# A Nanobody at the Surface of a DUF5666 Protein

The starting design is a 124-residue nanobody modelled against a DUF5666 domain-containing protein from Stenotrophomonas.

Starting nanobody: ELQLVESGGGLVQAGGSLTVSCAASGRTFSIALMGWSRQAPGKERELVAGIWSNGTTSYADSVKGRFTISRDNAKNTLYLQMNSLKPEDTAMYYCAAFTLITTSGGGFYLKFYWGQGTQVTVSG

Target: MLIVTLVTLLAACSQGPRGTYSDSAQLLRYTFEADGKASVSLLGQVQQARYVREGDTVTVHVPGSEGEPVAFTVNEDGSLQGPMGVRLEQMKP

The two are predicted to dock like this:
């Protein structure tokens, strides 16, 4: 039990995603950091958020907000597939 | 609550043109992105065109040069002009909006809305 719990925690922390992902117009950006920290940037405004990854699904939410979490699917090429065909690709540092 | 209502779908012959519209109504928010997705029978939804509040547009490769997205911010209406239509463009077309909702603490979150869709059928 303890070994399984530790491996699960390490896998969750190492699975990512990591870095900044952007739409094709480079107006909507999601940045993913360690320990479930995220941020969303739109038109120069930045909002801190949290994310959880379960398998290939990454769910992002703003703590304490009334908004529903936004779910992304991690594609094989590492891009994030969002609602209604929105696709985010990782930006280079 | 924001509501999106599509209209203007129908039957059109290949090579023809059609404009679909989306009326946004309800509570007023800053709308960051509006767009059109489509879903053909047996296929996954795909983003066809998007337009941000600053006027920047994007298009799927399959429709570039044929489709034009525009918005009338005074009327809260989104348009998709479709020219040179092909049978492959047959799909249910959905209007969508990612809206920015401000919180009492000075932050924001994005909320996603979409309509019921309007059917576009292109016959050869």
């Amino acid at each position: 039990m303890l070994i399984v719990t530790l491996v699960t925690l390490l896998a969750a922390c190492s699975q990512g995603p990591r870095g900044t992902y952007s739409d094709s117009a480079q107006l909507l950006r999601y940045t993913f950091e360690a320990d479930g920290k995220a941020s969303v940037s739109l038109l120069g405004q930045v909002q801190q958020a949290r994310y959880v990854r379960e398998g290939d699904t990454v769910t992002v939410h703003v703590p304490g907000s009334e908004g529903e979490p936004v779910a992304f699917t991690v594609n094989e090429d590492g891009s994030l597939q969002g609602p209604m065909g929105v696709r985010l690709e990782q930006m280079k540092p | 609550e924001l509501q999106l209502v599509e209209s203007g779908g129908g039957l059109v012959q290949a090579g023809g043109s059609l404009t679909v519209s989306c009326a946004a109504s309800g509570r007023t928010f800053s709308i960051a992105l509006m767009g059109w997705s489509r879903q053909a029978p047996g296929k996954e939804r795909e983003l066809v065109a998007g337009i941000w509040s600053n006027g920047t547009t994007s298009y799927a490769d399959s429709v570039k040069g044929r489709f034009t997205i525009s918005r009338d911010n005074a009327k809260n209406t989104l348009y998709l002009q479709m020219n040179s239509l092909k049978p492959e463009d047959t799909a249910m077309y959905y209007c969508a909006a990612f809206t920015l909702i401000t919180t009492s603490g000075g932050g924001f979150y994005l909320k996603f809305y979409w309509g019921q869709g309007t059917q576009v059928t292109v016959s050869g």

All structures and binding effects here are computed, and confirming them would take experiments. Numbering runs sequentially along each chain rather than following an antibody scheme, and every substitution is in the nanobody.

In CDR3, Phe108 lies against target Val40 and Gln45 through Gln47, while Tyr109 meets the target loop around Ser65. The nanobody's Ala96, Phe112 and Trp114 gather around target Met84, whose backbone forms a hydrogen bond with framework Ser37. In CDR2, Trp52 and Thr56 rest on the target loop containing Leu27.

## CDR3 and the surface beneath it

In the starting design, Thr56 touches target Leu27, Phe108 covers the target strands around Val46, and Phe112 rests on target Pro83 and Met84. Could T56K + F108Q + F112W weaken the interaction?

Yes, it is predicted to, and the mutant cannot be placed reliably on the target. Trading a well-packed ring for polar glutamine may be costly, but the three effects cannot be separated.

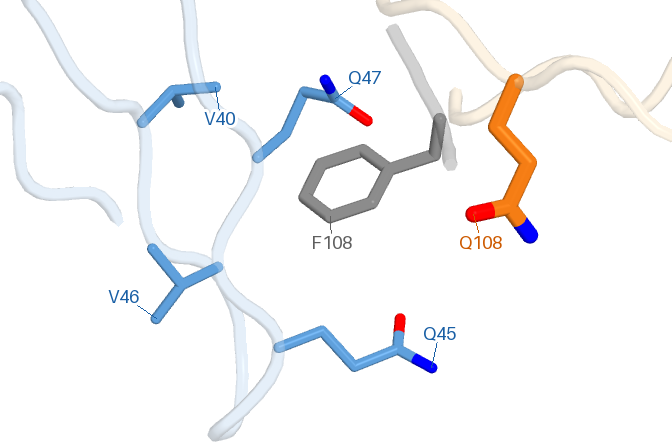
F108Q overlaid on the earlier pose, with the old side chain gray, the new one orange, and target Val40, Gln45, Val46 and Gln47 blue. Throughout, dashed lines are the polar contacts of just the one model drawn; the description keeps to bonds found in a majority of the models.

The nanobody's Gly107 grazes target Gln47, Tyr109 contacts target Val62 and Ser65 through Gly67, and Phe112 meets target Pro83 and Met84. True or false: compared with the starting design, G107Q + Y109Q + F112W changes binding very little?

False; predicted binding deteriorates, and no dependable pose emerges. The loss of glycine's flexibility, the loss of tyrosine's ring or the added bulk of tryptophan could each contribute.

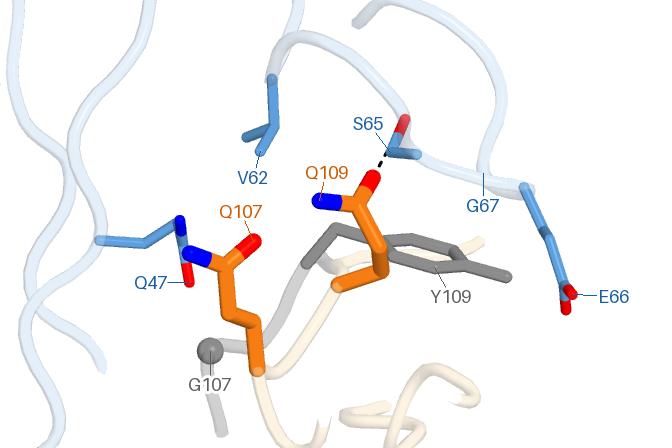
Y109Q and G107Q beside target Gln47, Val62, Ser65, Glu66 and Gly67.

Y109W alone replaces the tyrosine lying against the target's Ser65 loop with another aromatic residue. How is binding affected?

Negatively, according to the prediction, which leaves the nanobody's placement uncertain. Aromatic character alone seems insufficient here: tryptophan is broader than tyrosine and lacks its hydroxyl.

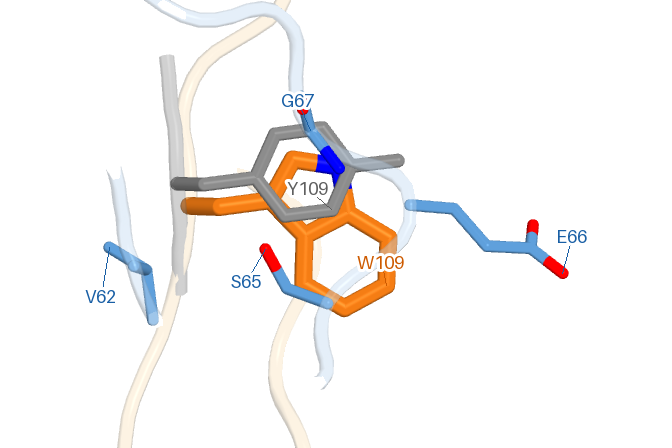
Y109W with target Val62, Ser65, Glu66 and Gly67.

The nanobody's Ala96 sets its methyl group against target Met84. Does the A96L mutant lose affinity?

Yes, computed affinity falls. There is no trustworthy pose to inspect, but several nanobody residues already surround that methionine, and a branched leucine may crowd the space.

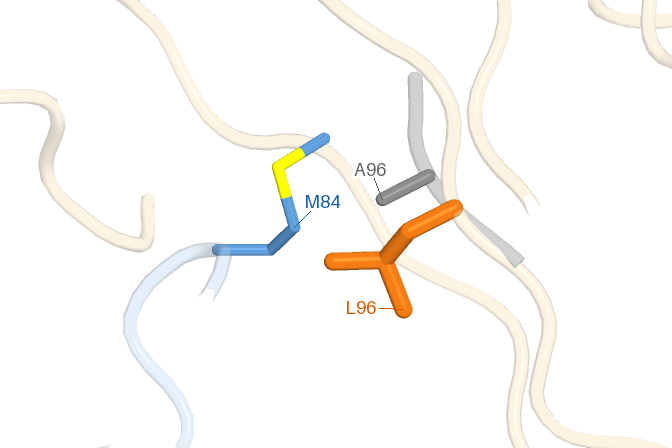
A96L next to target Met84.

Y109H puts an imidazole ring where tyrosine touches target Val62 and the adjoining loop residues. Could it weaken the interaction?

Yes, weaker binding is expected, with no well-defined complex. Since a smaller ring and a larger one both fall short, tyrosine's particular shape or hydroxyl may matter.

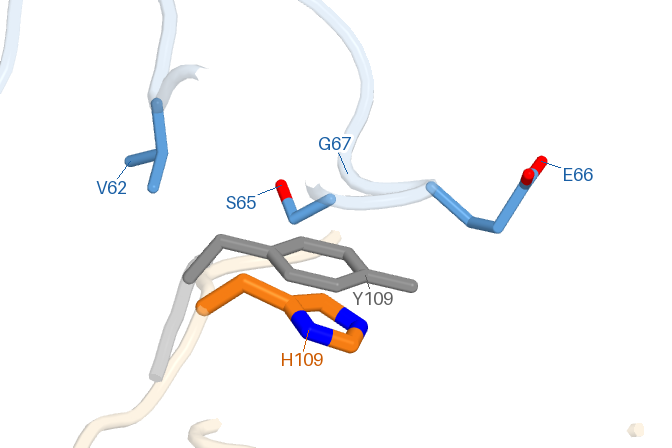
Y109H alongside target Val62 and Ser65 through Gly67.

## Around target Leu27, Gln45 and Ser65

In CDR2, Thr56 leans on target Leu27. True or false: T56Y changes binding very little?

True; predicted binding stays about the same. Tyr56 forms a hydrogen bond with target Ser24 and lies against that residue and its neighbour Ala25. The nanobody's Trp52 and Asn54 also gain contacts, but its Trp114 leaves target Met84, so gains and losses may cancel. The starting sequence remains the working design.

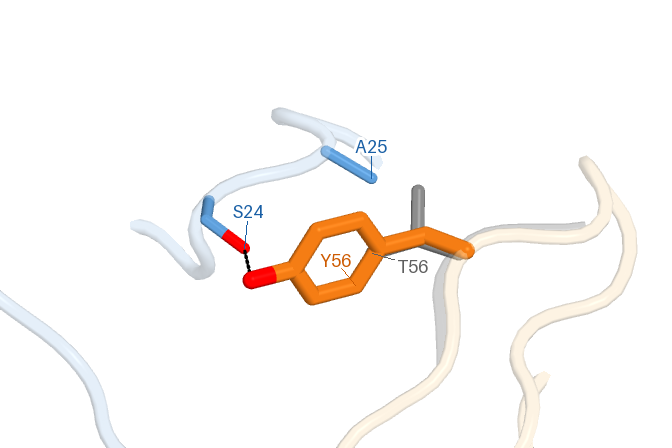
T56Y near target Ser24 and Ala25, with the old nanobody overlaid on the new pose.

Within CDR3, Phe98 touches target Leu28, Gly107 skims target Gln47, and Phe108 spans target Val40 and Gln45 through Gln47. How is binding affected by F98S + G107F + F108L?

Negatively: modelled binding is weaker and the pose unresolved. Removing two packed rings while adding one at a flexible glycine may disturb the loop, though no single substitution can be blamed.

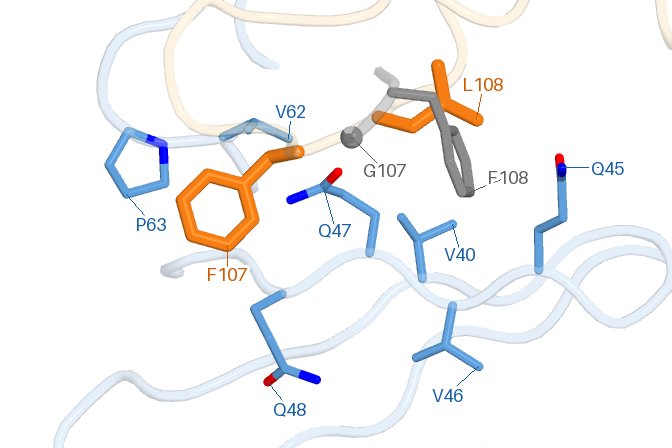
F108L and G107F overlaid on the earlier pose, with target Val40, Gln45 through Gln48, Val62 and Pro63.

The nanobody's Leu100 only brushes target Leu42 and Gln45. Does the L100R mutant lose affinity?

No, it makes a large gain in predicted affinity. Arg100 packs against both target residues and forms a hydrogen bond with Gln45, while nanobody Trp52 and Phe108 pick up target Leu43 and Leu42, respectively. Arginine plausibly suits this mixed patch because its long aliphatic stem can cover a leucine while its tip bonds to an amide. L100R enters the working design.

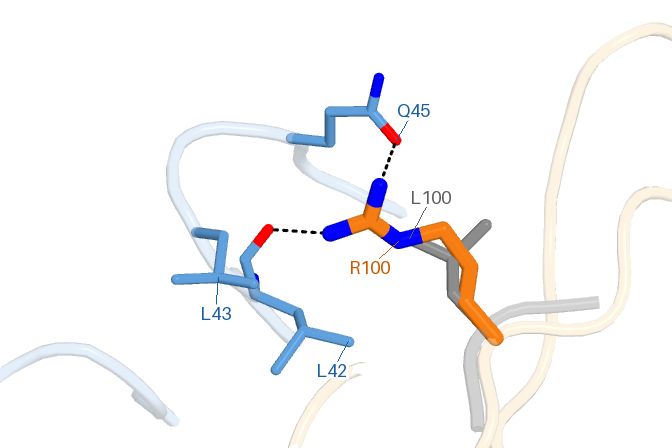
L100R with target Leu42, Leu43 and Gln45.

R100M exchanges that arginine, which contacts target Leu42 and Gln45, for another long, flexible side chain. Could it weaken the interaction?

Yes, the predicted loss is large. Met100 still touches both residues, but the hydrogen bond disappears, as do some contacts made by nanobody Trp52, Thr56 and Phe108. With leucine and methionine both well behind arginine, the polar tip appears important. Arg100 stays.

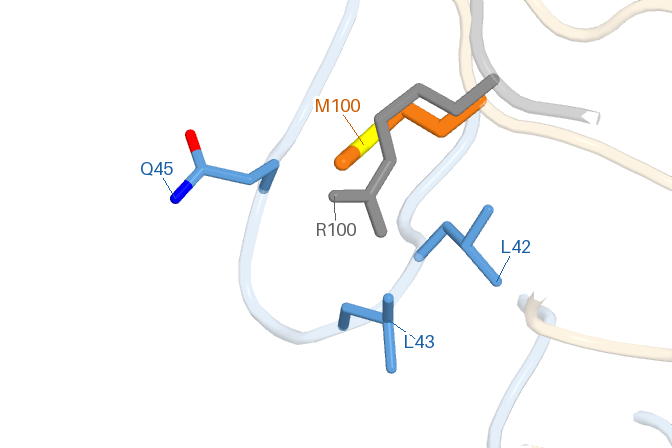
R100M with target Leu42, Leu43 and Gln45.

Tyr109 now rests on target Val62, Ser65 and Gly67. True or false: compared with the working design, Y109R changes binding very little?

False; computed binding deteriorates sharply, and no reliable placement is found. A flexible, charged chain probably cannot reproduce tyrosine's fit, which tryptophan and histidine also seem to miss.

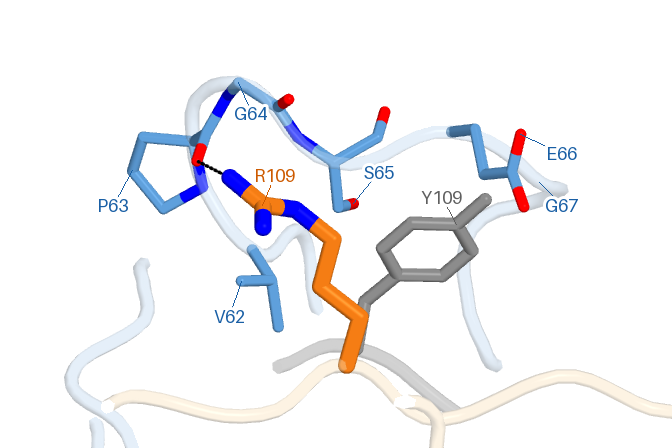
Y109R beside the target loop from Val62 to Gly67.

## The target's Met84 patch and Asp23 loop

The nanobody's Asn54 lightly touches target Leu27 and Leu43. Its Phe98 and Phe112 both contact target Pro83 and Met84, and Phe98 also reaches target Leu28. How is binding affected by N54L + F98Q + F112Y?

Positively, by the prediction, and all three join the working design. Tyr112 keeps the phenylalanine's contacts and adds target Val70, whereas Leu54 and Gln98 make only glancing contact. Elsewhere, nanobody Leu47 gains target Val86, and nanobody Tyr109 and Lys111 reach target Glu68. Wider coverage by Tyr112 is one possible explanation, but no mutant isolates it.

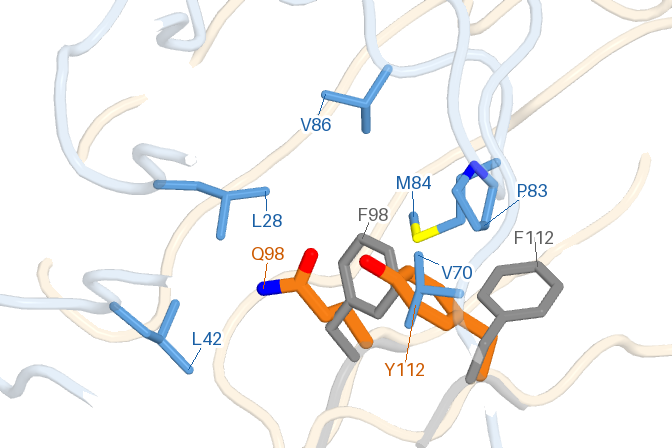
F112Y and F98Q among target Leu28, Leu42, Val70, Pro83, Met84 and Val86.

In CDR2, Trp52 lies against target Asp23, Leu27, Leu28 and Leu42. Does the W52Y mutant lose affinity?

No, it is predicted to gain affinity, and W52Y is carried forward. Tyr52 forms a hydrogen bond with target Asp23 and nestles against target Ala25, Leu27 and Leu43. Nanobody Arg100 also gains a hydrogen bond to the backbone of target Leu42. Tyrosine likely fits by offering a ring to the leucines and a hydroxyl to the carboxylate.

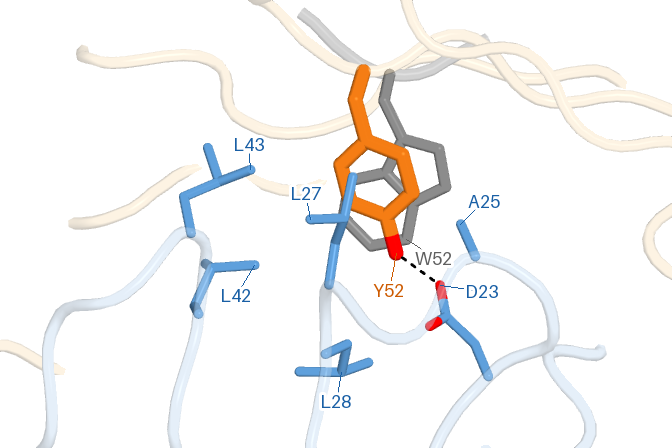
W52Y with target Asp23, Ala25, Leu27, Leu28, Leu42 and Leu43.

The ring of nanobody Tyr112 covers target Val70, Pro83 and Met84. Could Y112R weaken the interaction?

Yes, it is expected to weaken it greatly, and the pose becomes uncertain. This nonpolar patch accommodates phenylalanine or tyrosine, but probably offers little to compensate for burying a charge. Tyr112 is retained.

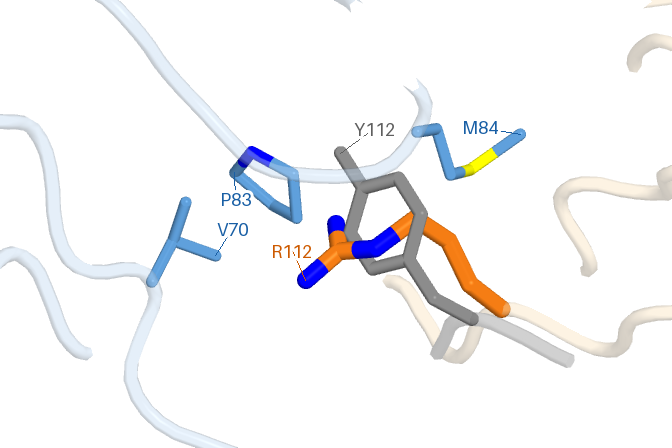
Y112R beside target Val70, Pro83 and Met84.

The nanobody's Ser58 hardly reaches target Ser24. True or false: compared with the working design, S58Q changes binding very little?

False; modelled binding improves. Gln58 forms hydrogen bonds with target Asp23 and Ser24 and touches target Ala25, although framework Leu47 loses packing against target Gly85. Glutamine's extra length seems to bring a polar group within range of the loop. S58Q joins the working design.

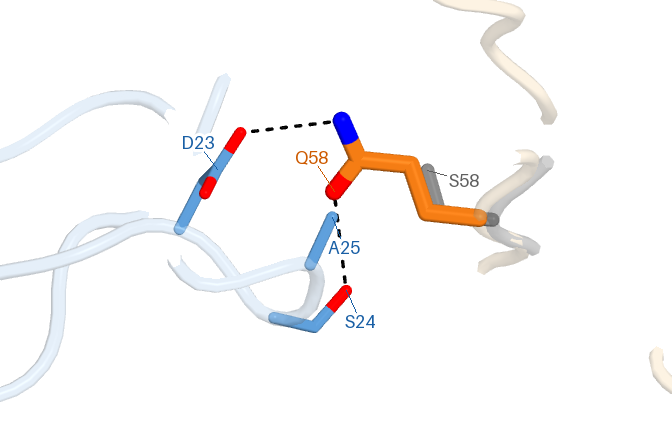
S58Q with target Asp23, Ser24 and Ala25.

## CDR1 and CDR2 side chains

In CDR1, Leu33 presses against target Met84. How is binding affected by L33I, which swaps it for its isomer?

Negatively, in the computed comparison, so leucine stays. Ile33 only skims target Leu42 and Met84, and nanobody Gln98 loses its packing against that same leucine. Branching closer to the backbone probably spoils the fit, even though size and hydrophobicity hardly change.

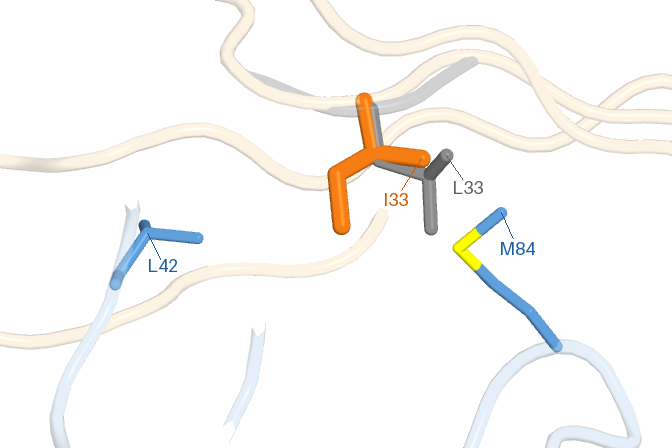
L33I near target Leu42 and Met84.

The nanobody's Ser53 makes only marginal contact with target Leu43. Does the S53R mutant lose affinity?

No, predicted affinity is roughly preserved. Arg53 remains at the fringe of the same leucine, suggesting that its extra length and charge find no partner. The substitution is not carried forward.

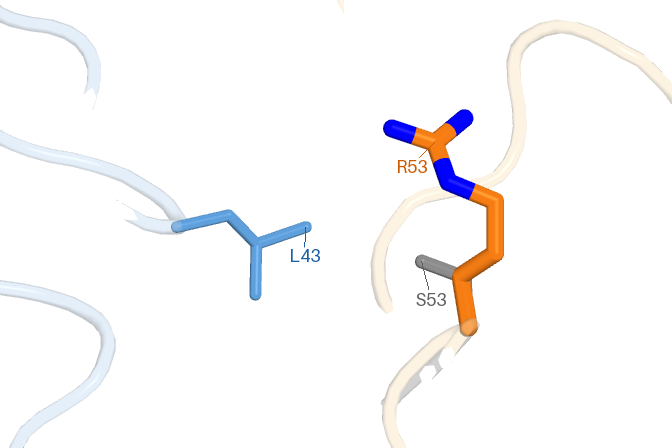
S53R next to target Leu43.

The nanobody's Gln58 bonds to target Asp23 and Ser24 and rests on target Ala25. Could Q58Y weaken the interaction?

Yes, weaker binding is predicted. Tyr58 lies against target Ser24 without the glutamine's hydrogen bonds, and framework Leu47 trades a backbone hydrogen bond with target Gly85 for simple packing. Where serine seems too short, tyrosine may be too bulky and rigid to position its polar group.

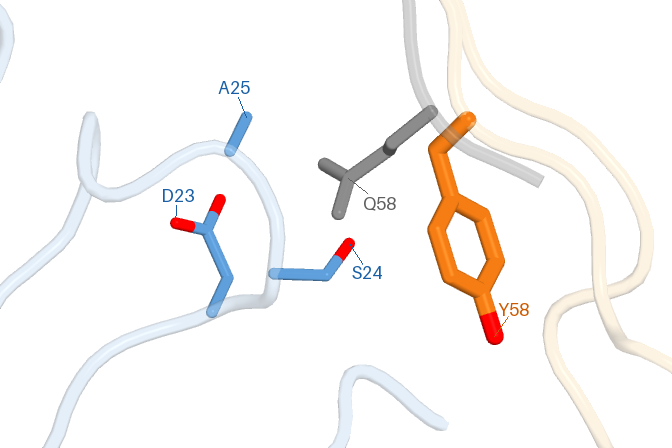
Q58Y with target Asp23, Ser24 and Ala25.

## The interface as a whole

The highest-ranked design carries W52Y + N54L + S58Q + F98Q + L100R + F112Y. It is predicted to bind far better than the starting design, and its interface is modelled with confidence.

Final nanobody: ELQLVESGGGLVQAGGSLTVSCAASGRTFSIALMGWSRQAPGKERELVAGIYSLGTTQYADSVKGRFTISRDNAKNTLYLQMNSLKPEDTAMYYCAAQTRITTSGGGFYLKYYWGQGTQVTVSG

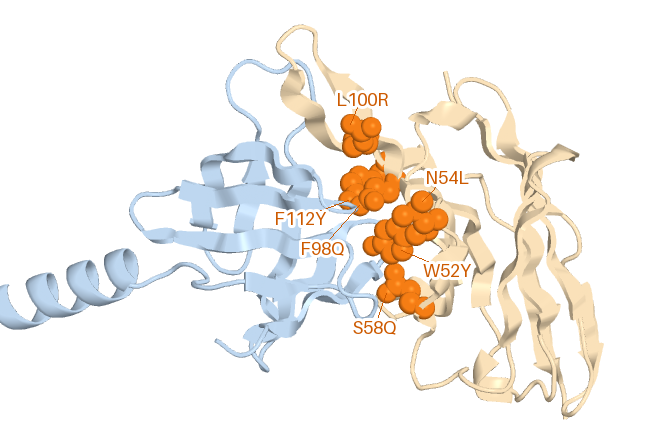
The final complex, with the target pale blue, the nanobody pale orange, and side chains that differ from the start as orange spheres.

The predictions favor a binder that covers this target's nonpolar patches while forming hydrogen bonds at their edges. Arg100 does both at target Leu42 and Gln45, and gives the largest predicted gain. Tyr52 similarly links target Asp23 with nearby leucines, and Gln58 supplies a flexible amide that reaches target Asp23 and Ser24.

Around target Met84, the favored nanobody residues are a small Ala96, a leucine at 33 and an aromatic ring at 112, supported by hydrogen bonds from framework Ser37 and Leu47 to the target backbone. Tyr109 outranks every replacement tried, although its final contact with target Gly67 does little to explain why. Phe108 stays against the target strands and seems worth keeping, but it is never substituted alone. Nanobody positions 53 and 56 each tolerate a larger residue without clear benefit.

The predictions disfavor a purely nonpolar side chain at nanobody position 100, arginine at 109 or 112, extra bulk at 96, isoleucine at 33, and either a short serine or a bulky tyrosine at 58.